The binder covers a stretch of strands and loops, flanked by helices, on a TlpA family protein disulfide reductase from a Chloroflexota bacterium. This surface mixes aliphatic and aromatic side chains with charged ones, and the design facing it is a 63-residue minibinder.

The target's sequence is: MAGDALSIDFRQSKTVLVFWAAWCGPCRQEQPGLNALAAKYADQGIRFVGVDLLDHDRALARAFVAEFKVSYPSLYDDAGSLAAAYQIDSPPSFVLVDQRGVVVNRYPGEASQAKLENLVQTLATSSGAATASP

The starting binder's sequence is: DENVILFLDKEAYEKFKEEYPDYPSIVIKKDDDKFSALVFVDEETAKKVKKENKKVKILELLN

A model of the two together, with the target as the first chain:
Amino acid sequence: MAGDALSIDFRQSKTVLVFWAAWCGPCRQEQPGLNALAAKYADQGIRFVGVDLLDHDRALARAFVAEFKVSYPSLYDDAGSLAAAYQIDSPPSFVLVDQRGVVVNRYPGEASQAKLENLVQTLATSSGAATASP
Amino acid sequence: DENVILFLDKEAYEKFKEEYPDYPSIVIKKDDDKFSALVFVDEETAKKVKKENKKVKILELLN
Repeated sequence: MAGDALSIDFRQSKTVLVFWAAWCGPCRQEQPGLNALAAKYADQGIRFVGVDLLDHDRALARAFVAEFKVSYPSLYDDAGSLAAAYQIDSPPSFVLVDQRGVVVNRYPGEASQAKLENLVQTLATSSGAATASP
Repeated sequence: DENVILFLDKEAYEKFKEEYPDYPSIVIKKDDDKFSALVFVDEETAKKVKKENKKVKILELLN
């Protein structure tokens, strides 16, 4: 109870999980727009976290992060543990988590910048009480 | 000071918080059955936790 009585619980931070791979063409095409969205929504309690999947060569994953100047933390999930847990079978994929830790949306596959922004904006305005689906 | 991430199931996360209540974490809940926690920690704490529970996964930050 002490120290985590919801003080840094997800009631104060909403999360966009971005599943990507260095070999993924659409992921590379979308990354600059994702950086821009992360910057645009930073003051609205939105945290972006990248999850690299299925890159067996760590150097290629690091090269992706350097090439695109990925502006938010990105994890190396070589064994696919997160991907398996949330049934992400191919990049790109997006998982939207409200401030209570609840997955409120999941978007498999490539998305236009307008679609990505709609997903993030809907998360930013959500009450977190709720909703099973959009 | 955080260089690694613990990937924890519900039982492991609840035990972790009892001993280490102040680390930044992301809880992800899907349906009634699916719970994961990503905990941003230092390597030394991660090693202690993995020594106590060999099923814990440690993930690397790329940046």

All structures and effects here come from comparing computed models, and none is measured. Each trial alters the incumbent, the best design so far, and every substitution is in the binder.

What happens when K29N replaces a loop lysine with a shorter, neutral residue? The predicted effect is strongly negative. Lys29 forms backbone hydrogen bonds with the target's Gly101 and Val103, whereas Asn29 only grazes the target's Ala85 in a shifted pose. Binder Ser36 also loses its hydrogen bond to target Tyr86. Asparagine may favor a different loop shape, disturbing its neighbors' contacts.

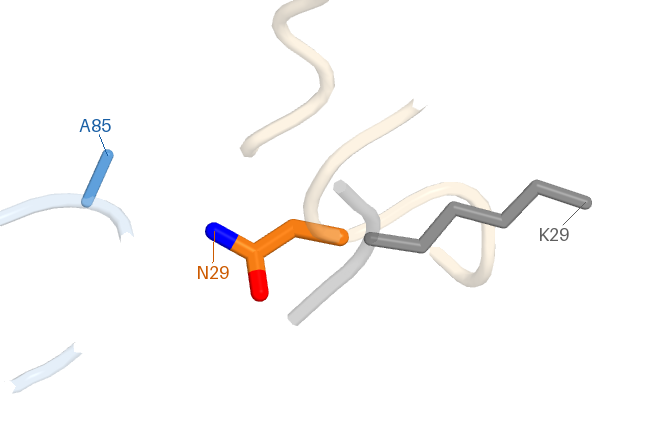
K29N near target Ala85, with the old binder laid onto the new pose, the old side chain gray, the new one orange and the target blue. Each close-up shows one of several predicted models, with close polar atoms joined by dashes; some don't hold up in repeat predictions, and the text doesn't count them.

Can the binder's fourth strand take a proline, through E60P? The substitution is predicted to boost binding and joins the incumbent. Glu60 forms salt bridges with the target's Arg58 and Arg62. Pro60 gives these up, but still lies against Arg58, keeps the backbone hydrogen bond with target Tyr76 and now packs against that residue too. Added packing and a stiffer backbone plausibly outweigh salt bridges, which often contribute little when exposed to water.

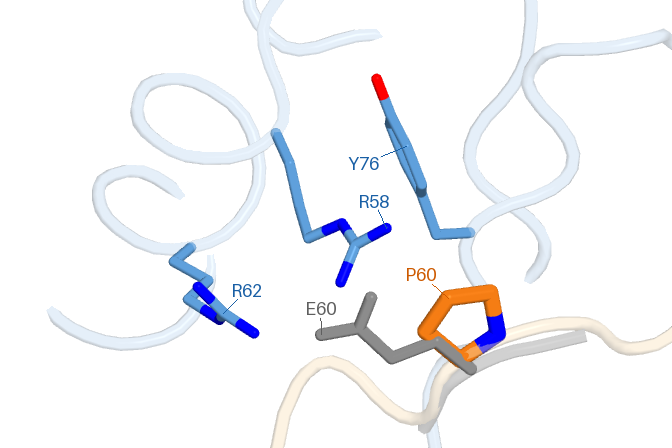
E60P with target Arg58, Arg62 and Tyr76.

How does a positive charge fare in the third strand, with L38R? It ranks far lower. Leu38 rests on the target's Leu75 and Leu82. Arg38 keeps Leu82, adding a salt bridge to target Asp77 and a hydrogen bond to target Ser81, but the pose moves and binder Leu6 loses Ser81 and Leu82. The new polar bonds apparently cannot pay for disrupting a hydrophobic patch.

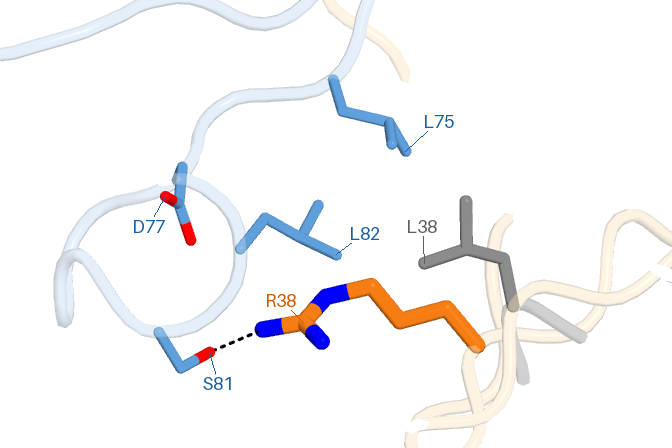
L38R with target Leu75, Asp77, Ser81 and Leu82.

Does swapping isomers in the second strand matter, as in I28L? This is computed to be unfavorable. Ile28 touches the target's Tyr86 and Val97, while Leu28 keeps Tyr86 and trades Val97 for Thr15 and Leu17. Isoleucine branches nearer the backbone, which suits strands and may fit this spot better.

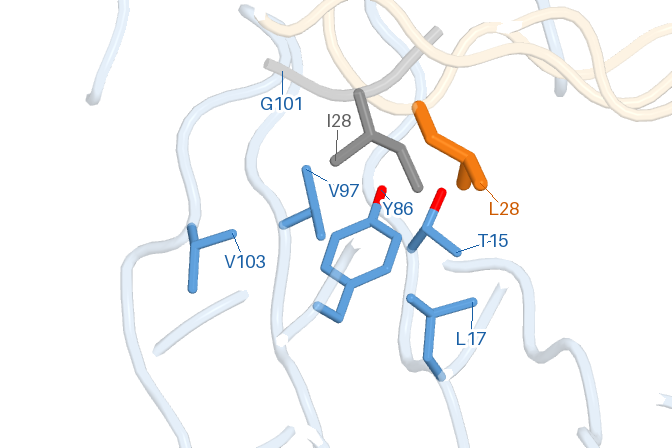
I28L among target Thr15, Leu17, Tyr86 and Val97.

What does L62S do to the binder's tail? It is predicted to diminish binding sharply. Leu62 nestles among target residues including Trp20, Ala61, Val65 and Tyr76, and its backbone hydrogen-bonds with that of target Ser74. With serine, the model cannot place the binder confidently. A small polar group probably leaves this largely hydrophobic pocket unfilled.

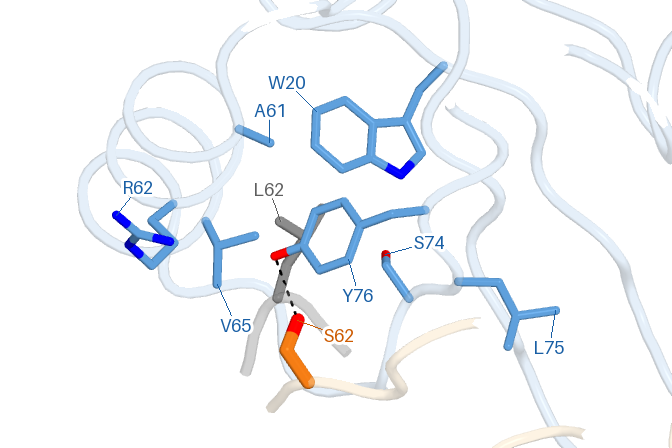
L62S with target Trp20, Ala61, Val65, Ser74 and Tyr76.

What if two nearby leucines change together, in L59V/L61I? The pair ranks higher and is carried forward. Val59 keeps the old leucine's contacts with the target's Leu75 and Leu82 and adds Tyr76, while Ile61 only brushes the Leu75 that Leu61 packed against. Elsewhere, binder Phe40 gains target Val49, and binder Leu38 loosens from Leu75 and Leu82. Both new residues favor an extended backbone, which may help, but neither can be credited alone.

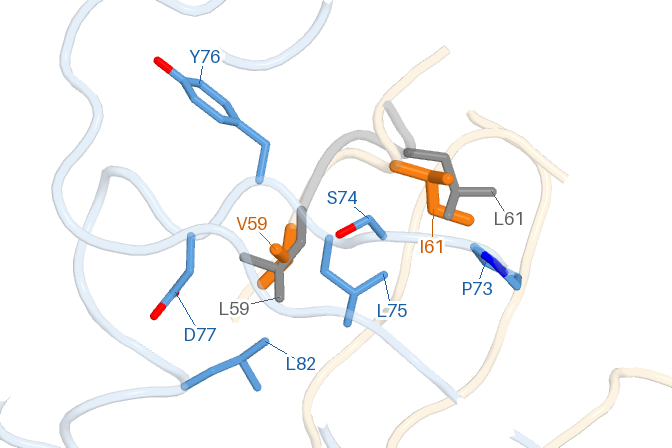
L59V/L61I beside target Leu75, Tyr76 and Leu82.

How does K29N behave in this new incumbent? It again ranks much lower. Asn29 retains the backbone hydrogen bond to target Gly101 but loses lysine's packing there. Binder Ser25 and Val27 also lose their hydrogen bonds to the target's Arg47 and Gln12, suggesting that the disturbance spreads along the second strand.

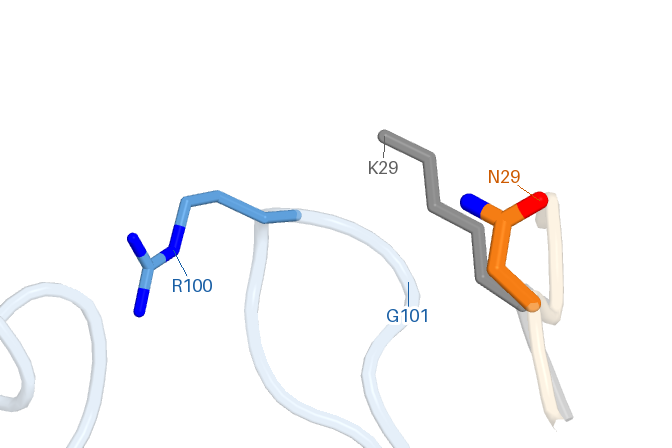
K29N beside target Arg100 and Gly101.

What comes of changing that strand and the following loop with V27P/D31L? The predicted effect is negative. Val27 packs against target Phe10 and hydrogen-bonds through its backbone to target Gln12, and Pro27 does neither. Leu31, replacing an aspartate with no stable contact, merely skims the target's Val103 and Arg106. Proline's lack of an amide hydrogen could explain the missing bond, though the two substitutions are not separated.

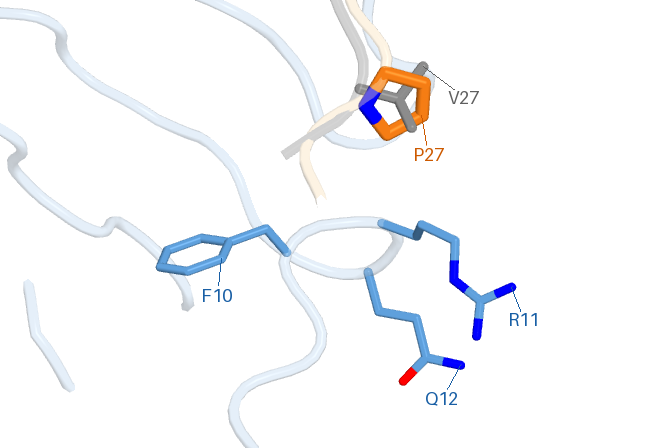
V27P with target Phe10, Arg11 and Gln12.

And if the proline accompanies a trimmed loop leucine, in L8A/V27P? This combination is computed to be unfavorable. Ala8 gives up Leu8's faint touch on target Ala85, and Pro27 again loses the target's Phe10 and Gln12. The proline is a common suspect, but the alanine may contribute too.

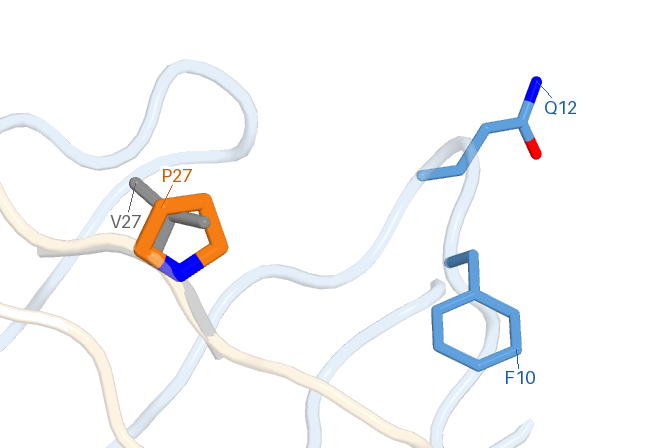
V27P near target Phe10 and Gln12.

Can a flexible side chain stand in for a ring in the third strand, through F40M? Predicted binding falls steeply. Phe40 sits against target Val49, whereas Met40 meets target Phe10 in an altered pose. Binder Val4 and Leu6 lose their contacts with the target's Leu75, Ser81 and Leu82, which pass to binder Ile5 and Phe7. The rigid ring may help hold the binder's sheet in position.

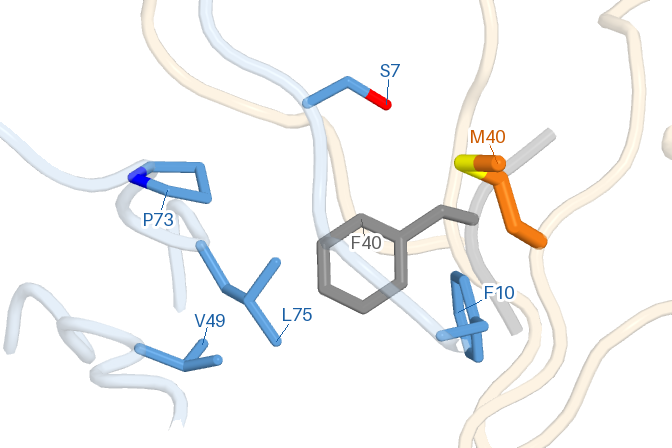
F40M with target Phe10, Val49 and Leu75.

What does proline do in the tail, with L62P? The effect is computed to be highly unfavorable, and no reliable pose emerges. Proline can neither reach as far as Leu62 into the pocket by target Trp20 nor donate a backbone hydrogen bond to target Ser74, and either loss could matter.

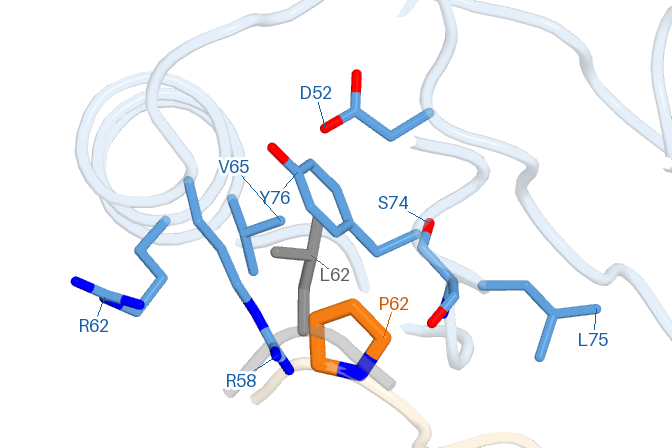
L62P with target Val65, Ser74, Leu75 and Tyr76.

How does I28L fare against the current incumbent? It ranks far lower. Leu28 touches the same target residues as Ile28, Tyr86 and Val97, so its own contacts do not explain the drop. The pose shifts, however, and binder Ser25 and Val27 lose their hydrogen bonds to the target's Arg47 and Gln12. Isoleucine's shape may be what keeps the strand aligned.

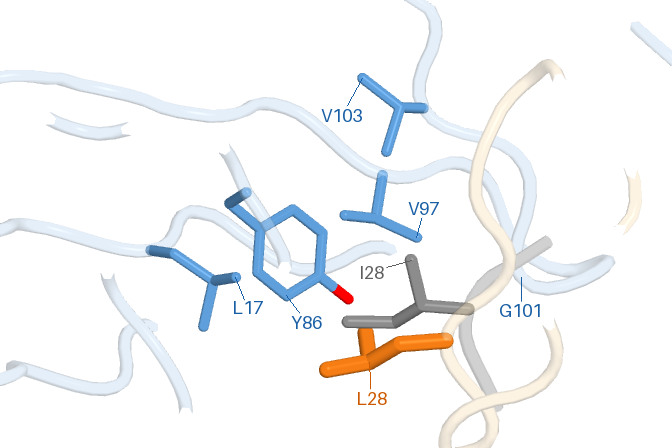
I28L near target Leu17, Tyr86 and Val97.

What about pairing the strand proline with a loop charge reversal, V27P/D32K? The pair is predicted to diminish binding. Neither Asp32 nor Lys32 makes a lasting contact, while Pro27 again gives up the target's Phe10 and Gln12, and binder Ser25 loses target Arg47. The same losses with three different partners implicate the proline, although it is never tested alone.

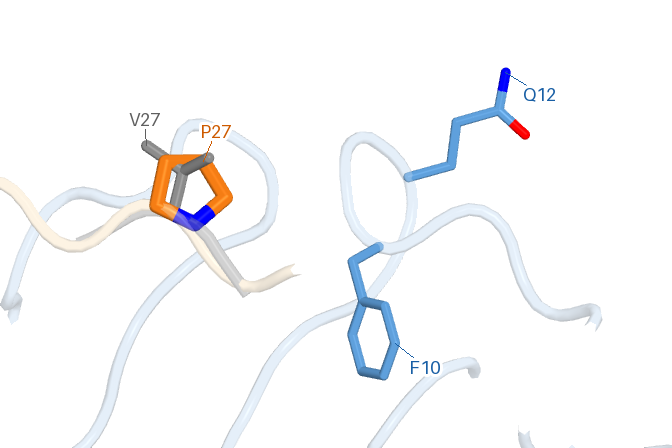
V27P beside target Phe10 and Gln12.

Is there a place for an aromatic ring at the interface's edge, with L8Y? The predicted effect is large and negative. Leu8 grazes target Ala85, and Tyr8 just as lightly grazes target Ser81. The binder shifts, losing its hydrogen bonds to the target's Arg47 and Gln12. Such faint contacts at position 8 explain little, so the cause may be indirect.

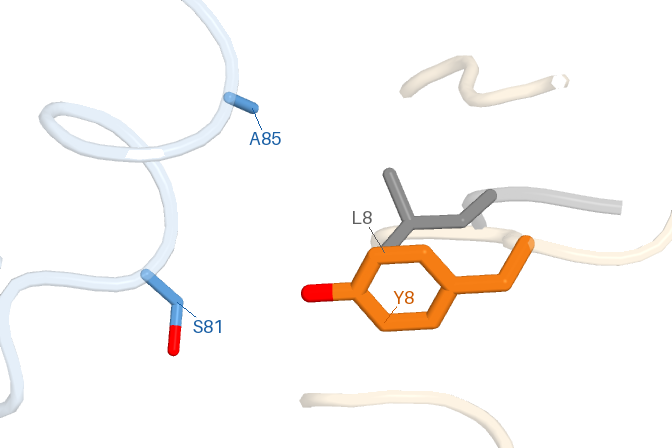
L8Y with target Ser81 and Ala85.

What happens when the tail residue grows, in L62Y? The design ranks much lower. Tyr62 keeps all of Leu62's contacts, including the backbone bond with target Ser74, and adds target Arg62, so the contacts do not account for the result. Taken with serine and proline, it suggests that the pocket prefers leucine's particular size and aliphatic shape.

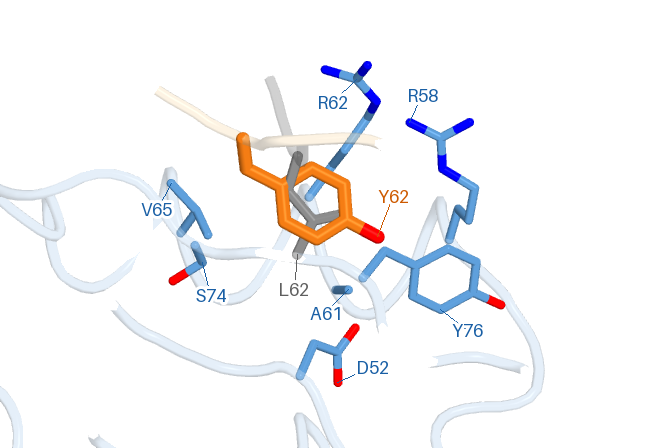
L62Y among target Asp52, Ala61, Arg62, Val65, Ser74 and Tyr76.

What follows from enlarging one side chain and shortening another, with V27I/K29A? Predicted binding is essentially unchanged, and the incumbent stays. Ile27 keeps the hydrogen bond to target Gln12 but loses target Phe10, and Ala29 keeps the backbone bond to target Gly101 without lysine's packing. Binder Asp31 gains a salt bridge to target Arg106, which may compensate. Lysine thus seems dispensable in this pairing, hinting that asparagine's cost lies in its own conformational preferences.

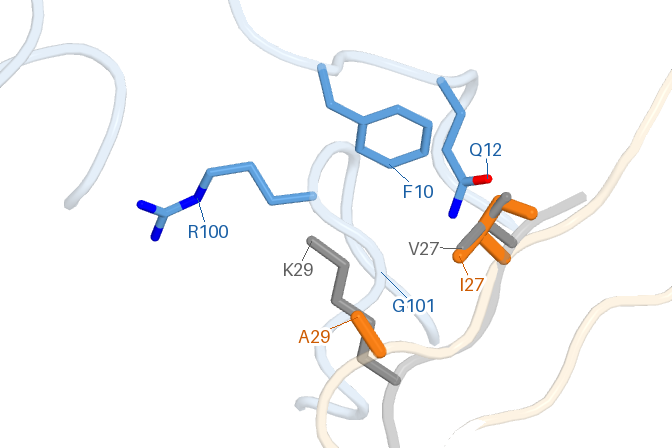
V27I/K29A with target Phe10, Gln12, Arg100 and Gly101.

How does the binder respond to L38F/L62S? The pair is computed to be very unfavorable and yields no trustworthy pose. Leu38 is by now only lightly touching the target's Leu82 and Tyr86, while Leu62 occupies the pocket by target Trp20. Because L62S alone had the same effect earlier, little can be inferred about Phe38.

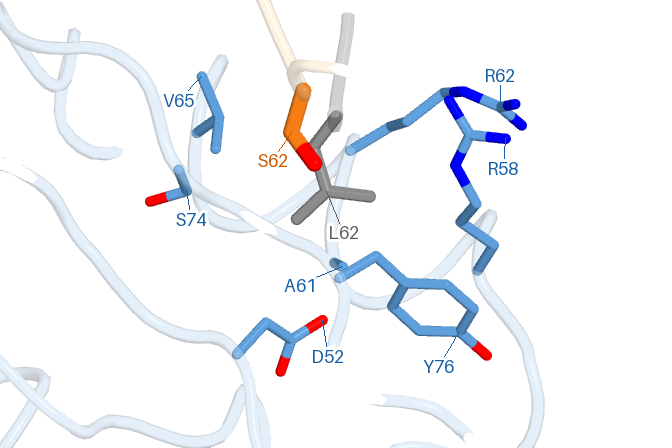
L62S with target Asp52, Ala61, Val65, Ser74 and Tyr76.

Does one methyl group matter in the tail, with I61V? The ranking is about level, so the substitution is not kept. Val61 packs against target Leu75, which Ile61 only brushes, while binder Leu62 loses target Asp52. This position appears to accept either branched residue.

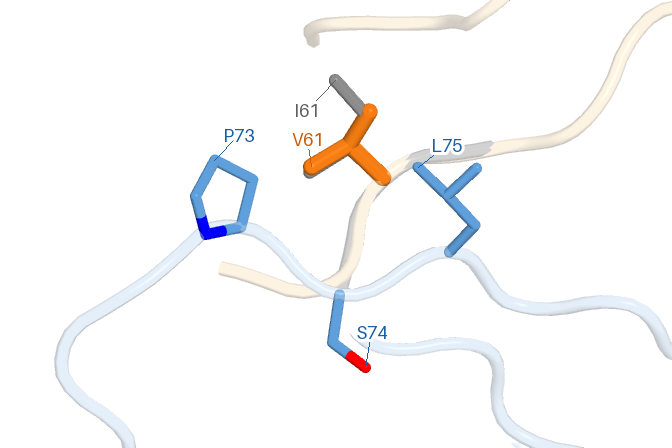
I61V beside target Pro73, Ser74 and Leu75.

The best design overall carries L59V/E60P/L61I. It ranks far higher than the start, and its interface is predicted with confidence.

Its sequence is: DENVILFLDKEAYEKFKEEYPDYPSIVIKKDDDKFSALVFVDEETAKKVKKENKKVKIVPILN

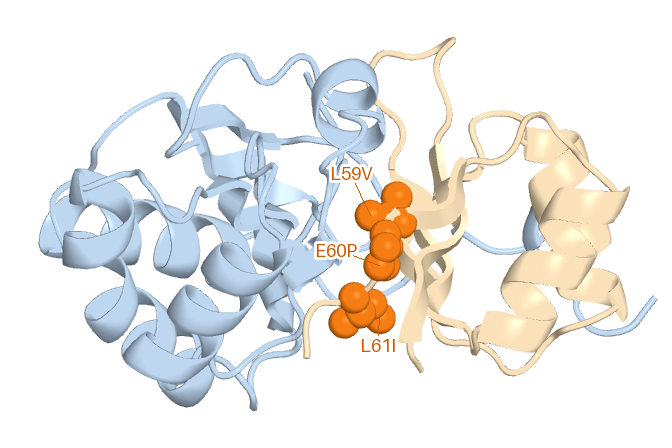
The whole final complex, with the target pale blue, the binder pale orange and side chains that differ from the start as orange spheres.

The predictions favor a binder that holds this target through two segments, each combining backbone hydrogen bonds with hydrophobic packing. In the first, binder Leu62 occupies the pocket formed by the target's Trp20, Ala61, Val65 and Tyr76 and bonds to its Ser74. Binder Pro60 against target Tyr76 is preferred to a salt-bridging glutamate, and valine at 59 is favored together with isoleucine or valine at 61.

In the second, the backbone at binder positions 25, 27 and 29 engages the target's Arg47, Gln12 and Gly101, while binder Ile28 packs against target Tyr86 and Val97. Between the segments, the models prefer leucine at binder position 38, near target Leu82, and phenylalanine at 40, against target Val49.

They disfavor serine, proline or tyrosine at binder position 62, along with arginine at 38, methionine at 40, leucine at 28, asparagine at 29, tyrosine at 8 and probably proline at 27. On this surface, predicted binding appears to depend more on side-chain fit and intact backbone hydrogen bonds than on added charge or bulk.